Q: One glutamate stands out on this target, a DUF1934 domain-containing protein from Sharpea: it sits on a strand, met by three residues of an antibody Fv's heavy chain.

The target sequence: MNKKYIYKSVINHGSFKESVSYEEKGKYHYDQGNHVVKFVSNGEKFEISYNDHHVSLKHGQSNLFLSTFEEIENDYVTQYGVMHLTTRVLKLESAENKLSLIYELVVQGEVVSTVYIMLRGQELSDEA

The starting Fv: VH: EVQLQQSGAELVRPGALVKLSCKASGFTFRNLQIHWVKQRPEQGLELIGWINILRGKTIYDPKFQDKASITADTSSNTAYLQLSSLTSEDTAVYYCARLSIIEKSYWGQGTTLTVSS VL: DIKMTQSPSSMSASLGESVTITCKASRDIFDFLSWYQQKPWKSPKTLIYYTNFLADGVPSRFSGSGSGQDYSLTISSLESDDTATYYCLQSDVTLDTFGSGTKLELK

What surrounds that glutamate?

A: It is Glu93, numbering sequentially along each chain rather than by an antibody scheme. Neighbouring strands present lysines and an arginine around a largely hydrophobic patch of Ile102, Tyr116 and Met118. All structures and binding effects here are computed, not measured.

Q: Does a candidate with leucine in place of heavy Glu103 and lysine in place of light Tyr50 recognise the target better?

A: No, predicted recognition worsens sharply, with no reliable pose. Glu103 in CDR-H3 grazes target Lys98, while Tyr50 in CDR-L2 rests against target Lys8 and Met118. Lysine beside Lys8 may be repelled, but neither swap is isolated.

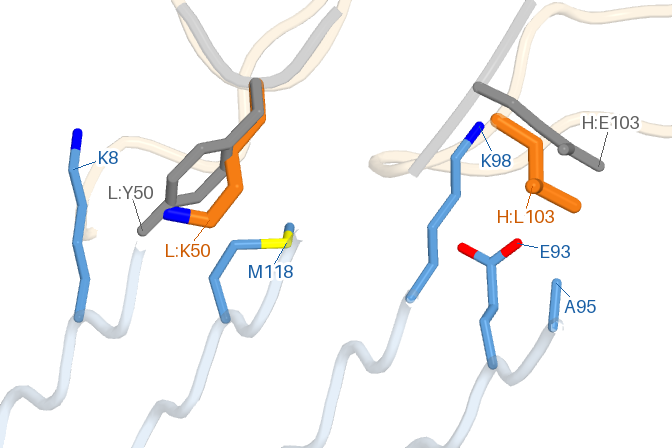
Heavy Leu103 and light Lys50 are overlaid on the parent's pose near target Lys8, Lys98 and Met118, with old side chains gray, new ones orange and target residues blue. Only one of the repeated predictions is pictured each time, with dashes for its possible hydrogen bonds; the text goes by what most predictions agree on, which may be fewer bonds.

Q: Weaker or stronger: tryptophan in place of light Phe53, with lysine in place of light Asp96?

A: Much weaker, by prediction, without a dependable pose. Phe53 lies against target Arg120, and Asp96 in CDR-L3 pairs with target Lys91. Reversing that charge is a plausible cause, though tryptophan's bulk may contribute.

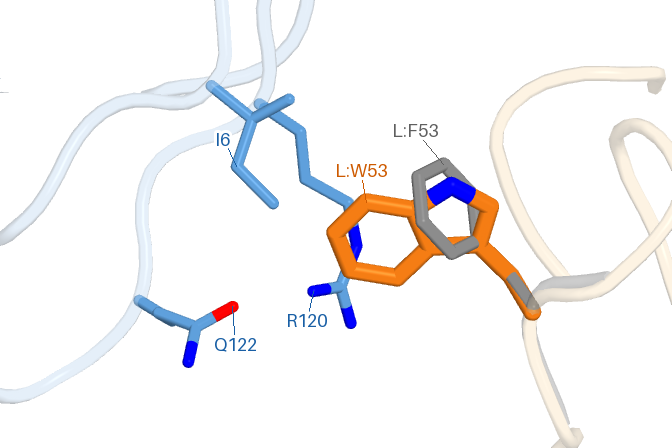
Light Trp53 is overlaid on the parent's pose near target Ile6 and Arg120.

Q: If aspartate in place of heavy Ser100 were the only difference, would binding remain the same?

A: No, it is predicted to fall steeply, and docking becomes uncertain. This CDR-H3 serine hydrogen-bonds to target Glu93; aspartate would probably set two negative charges together.

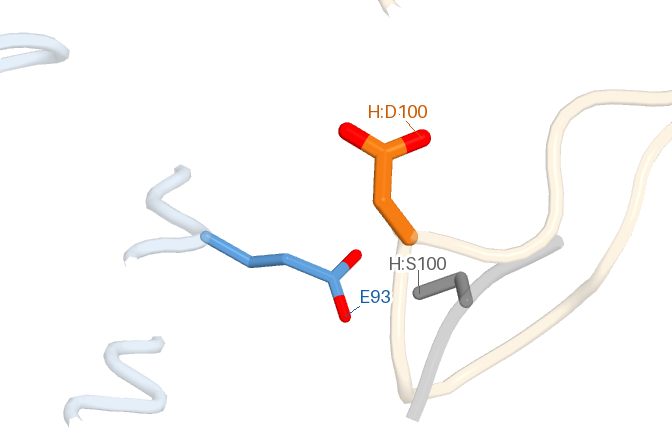
Heavy Asp100 is overlaid on the parent's pose beside target Glu93.

Q: How does histidine in place of heavy Ile102 alter recognition?

A: Modelled recognition worsens greatly, leaving no trustworthy pose. The isoleucine nestles among target Glu93, Ser94, Lys98, Ser100 and Met118, where a flat, polar ring presumably fits badly.

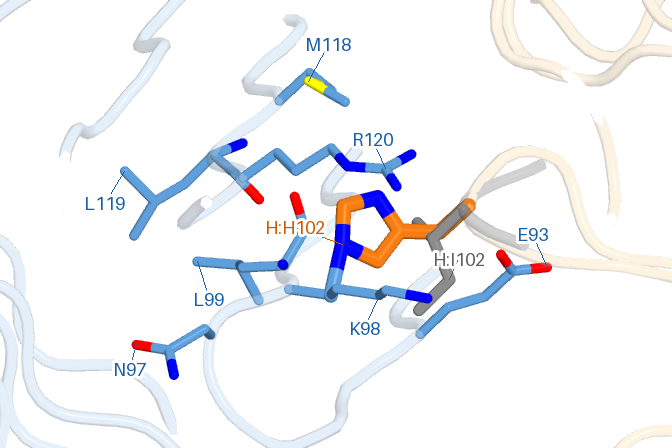
Heavy His102 is shown near target Glu93, Lys98 and Met118.

Q: Suppose the parent acquires glutamate in place of light Asp28 and phenylalanine in place of light Tyr49. Which way does binding move?

A: Far downward, most likely, with no settled pose. Asp28 in CDR-L1 pairs with target Lys17, and framework Tyr49 hydrogen-bonds to target Arg120. Either the longer acid or the missing hydroxyl could be responsible.

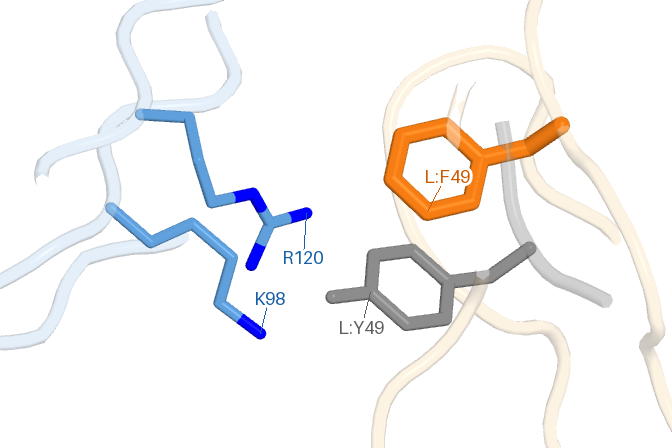
Light Phe49 is shown near target Lys98 and Arg120.

Q: Does valine in place of heavy Glu103 improve recognition?

A: No, computed recognition is far poorer and the pose unreliable. Glutamate's faint contact with target Lys98 hardly explains that. Its charge or its effect on loop shape may matter, which would also fit the leucine candidate.

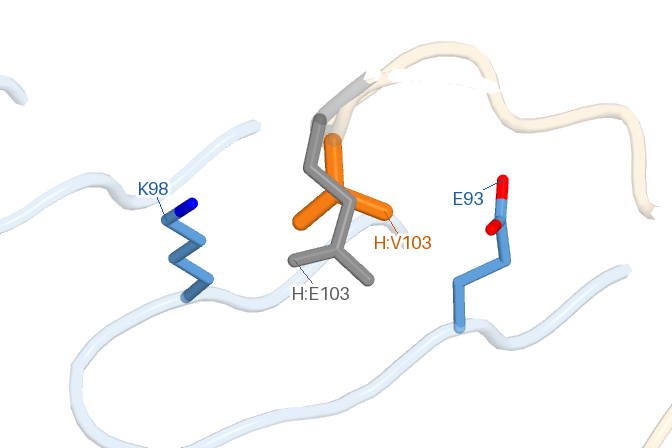
Heavy Val103 is overlaid on the parent's pose near target Glu93 and Lys98.

Q: Weaker or stronger: lysine in place of heavy Asn31?

A: Weaker, the prediction says. This CDR-H1 asparagine hydrogen-bonds to the backbone of target Asp52 and touches target His53. Lysine trades both for a salt bridge to Asp52, apparently a poor exchange on this loop.

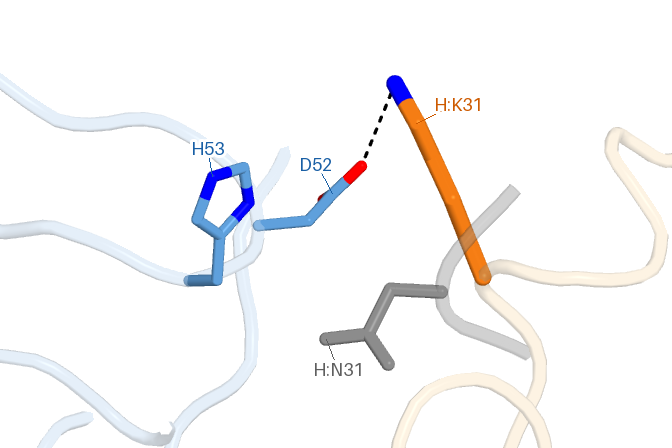
Heavy Lys31 is shown with target Asp52 and His53.

Q: With only tyrosine in place of light Phe32, would binding remain the same?

A: No, it is predicted to rise greatly, and this candidate becomes the parent. The CDR-L1 ring still lies against target Ile102 and Tyr116, while its hydroxyl hydrogen-bonds to target Ser100. Adding a polar bond without sacrificing packing probably explains the gain. Light Phe53 also reaches target Ile6.

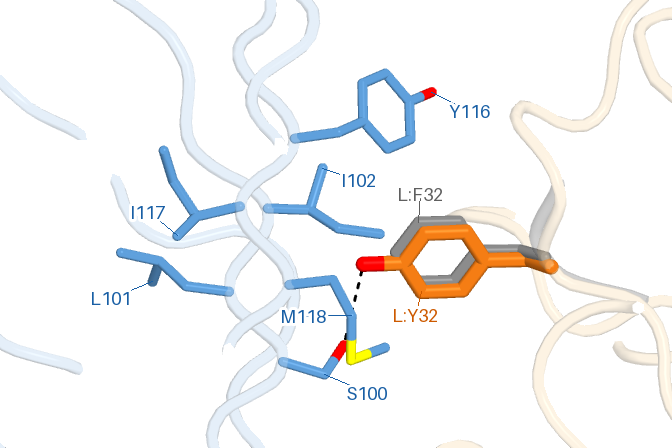
Light Tyr32 is shown with target Ser100, Ile102 and Tyr116.

Q: How does threonine in place of heavy Arg30 alter recognition?

A: Predicted recognition is essentially unchanged, so the parent stays. Threonine keeps the backbone bond to target Asp52 and adds hydrogen bonds to Asp52 and His53. Heavy Glu103 loses the salt bridge it makes to target Lys98 in this parent, perhaps offsetting them.

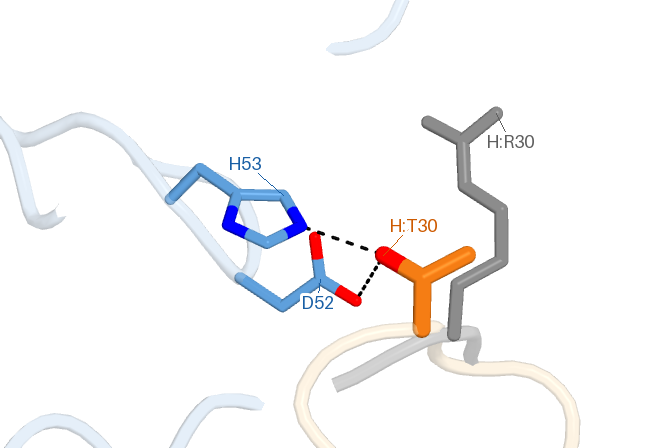
Heavy Thr30 is shown with target Asp52 and His53.

Q: If the parent acquires phenylalanine in place of heavy Arg55 and aspartate in place of heavy Ser100, where does binding go?

A: Far downward, most likely, with no credible pose. Arg55 in CDR-H2 bonds to the backbone of target Thr68 and leans on Phe69. Aspartate facing target Glu93 is already damaging alone, so phenylalanine cannot be judged.

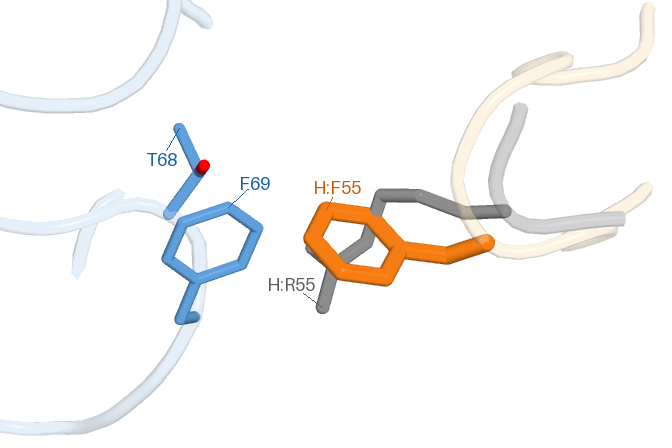
Heavy Phe55 is overlaid on the parent's pose near target Thr68 and Phe69.

Q: Does serine in place of light Val93 improve recognition?

A: No, modelled recognition worsens sharply. This CDR-L3 valine touches target Ile102; serine instead makes a backbone hydrogen bond to target Lys91. The lost hydrophobic contact may be costly in this parent.

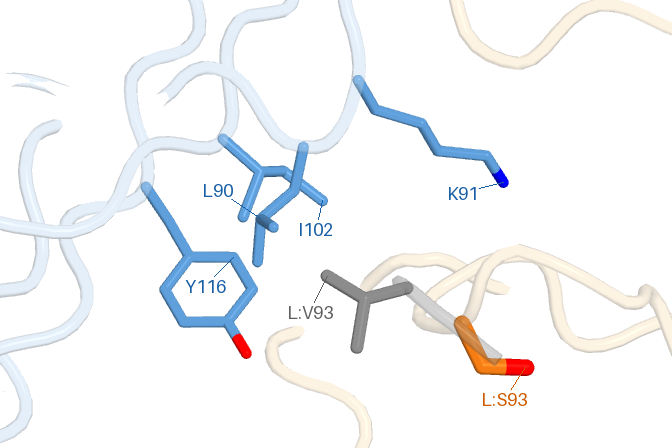
Light Ser93 is shown near target Lys91 and Ile102.

Q: Weaker or stronger: tyrosines in place of light Phe30 and light Phe53?

A: Stronger, by prediction, and both carry forward. Tyr30 keeps its packing against target Val10 and Tyr116, reaches Lys17, and turns a contact with Asn12 into a hydrogen bond. Tyr53 stays on target Arg120 but leaves Ile6. Heavy Ile101 and Glu103 lose their contacts with target Met118 and Lys98, respectively. The new bond may help, but neither swap earns credit alone.

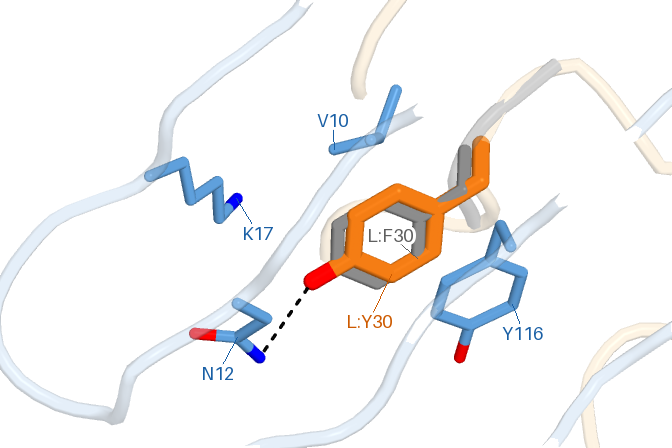
Light Tyr30 is shown with target Val10, Asn12, Lys17 and Tyr116.

Q: With phenylalanine in place of light Tyr30 and histidine in place of light Tyr32, would binding remain the same?

A: No, it is expected to decrease. Both rings still pack, but the hydrogen bonds to target Asn12 and Ser100 vanish, suggesting that at least one hydroxyl matters. Heavy Arg98 also loses its salt bridge to target Glu93.

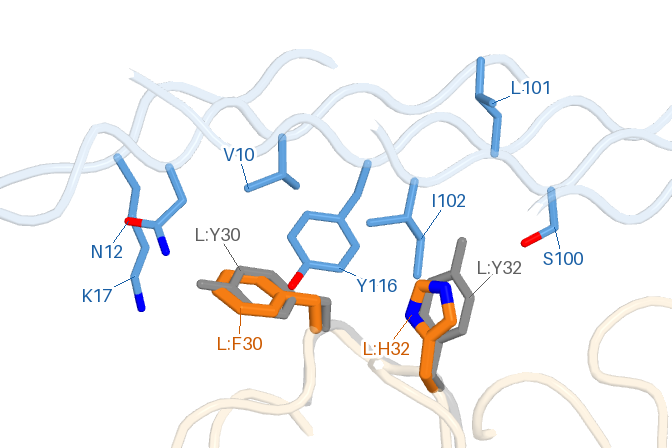
Light Phe30 and His32 are shown near target Asn12, Ser100, Ile102 and Tyr116.

Q: How do valine in place of light Asp92 and serine in place of light Val93 alter recognition?

A: Predicted recognition improves, and both are kept. Val92 gives up aspartate's hydrogen bond to target Tyr116 but still packs there. In this parent, Val93 already makes the backbone bond to target Lys91, which serine preserves. Heavy Ile101 and Glu103 regain target Met118 and Lys98. Since serine alone hurts an earlier parent, context evidently matters; Val92 may supply compensating hydrophobic surface.

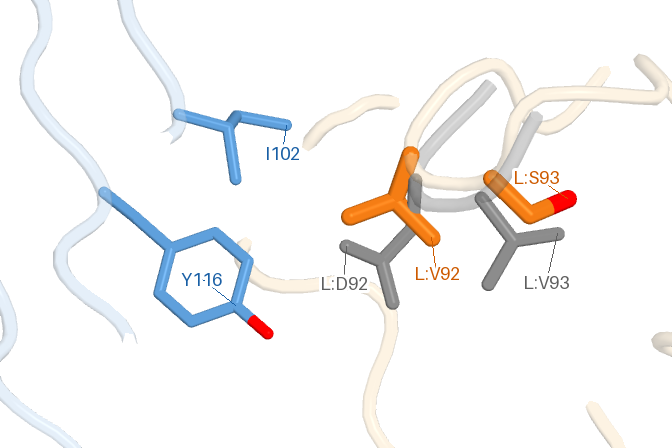
Light Val92 and Ser93 are shown near target Ile102 and Tyr116.

Q: Which design is best overall?

A: That candidate, predicted to bind far better than the start, with a confidently modelled interface. It carries light Tyr30, Tyr32, Tyr53, Val92 and Ser93, with the heavy chain unchanged.

Its sequence: VH: EVQLQQSGAELVRPGALVKLSCKASGFTFRNLQIHWVKQRPEQGLELIGWINILRGKTIYDPKFQDKASITADTSSNTAYLQLSSLTSEDTAVYYCARLSIIEKSYWGQGTTLTVSS VL: DIKMTQSPSSMSASLGESVTITCKASRDIYDYLSWYQQKPWKSPKTLIYYTNYLADGVPSRFSGSGSGQDYSLTISSLESDDTATYYCLQSVSTLDTFGSGTKLELK

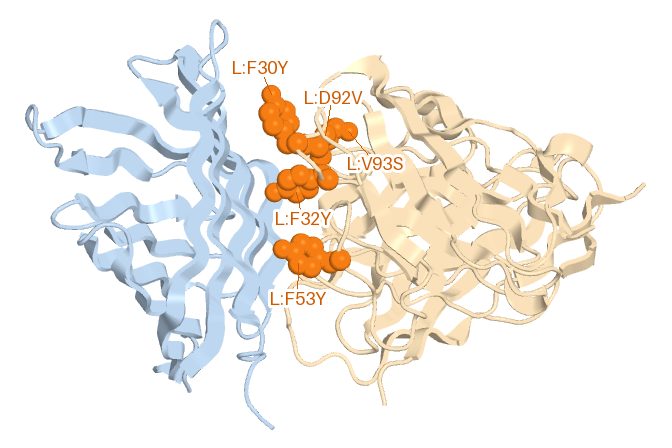
The final complex shows the target in pale blue, the binder in pale orange and the changed side chains as orange spheres.

Q: What does this target want from a binder?

A: The predictions favor aromatic rings that both pack and hydrogen-bond: light Tyr32 reaching target Ser100 and, less certainly, light Tyr30 reaching Asn12. They favor aliphatic heavy Ile102 beside target Met118, heavy Arg98 and Ser100 facing Glu93, and heavy Asn31 at the Asp52 loop. The best design also meets the target's lysines with acids, at light 28, 31 and 96 and heavy 103, and its Arg120 with light Tyr49 and Tyr53.

They disfavor aspartate at heavy 100, histidine at heavy 102, valine at heavy 103 and lysine at heavy 31. Serine at light 93 is favored only alongside Val92, in the tyrosine-rich parent.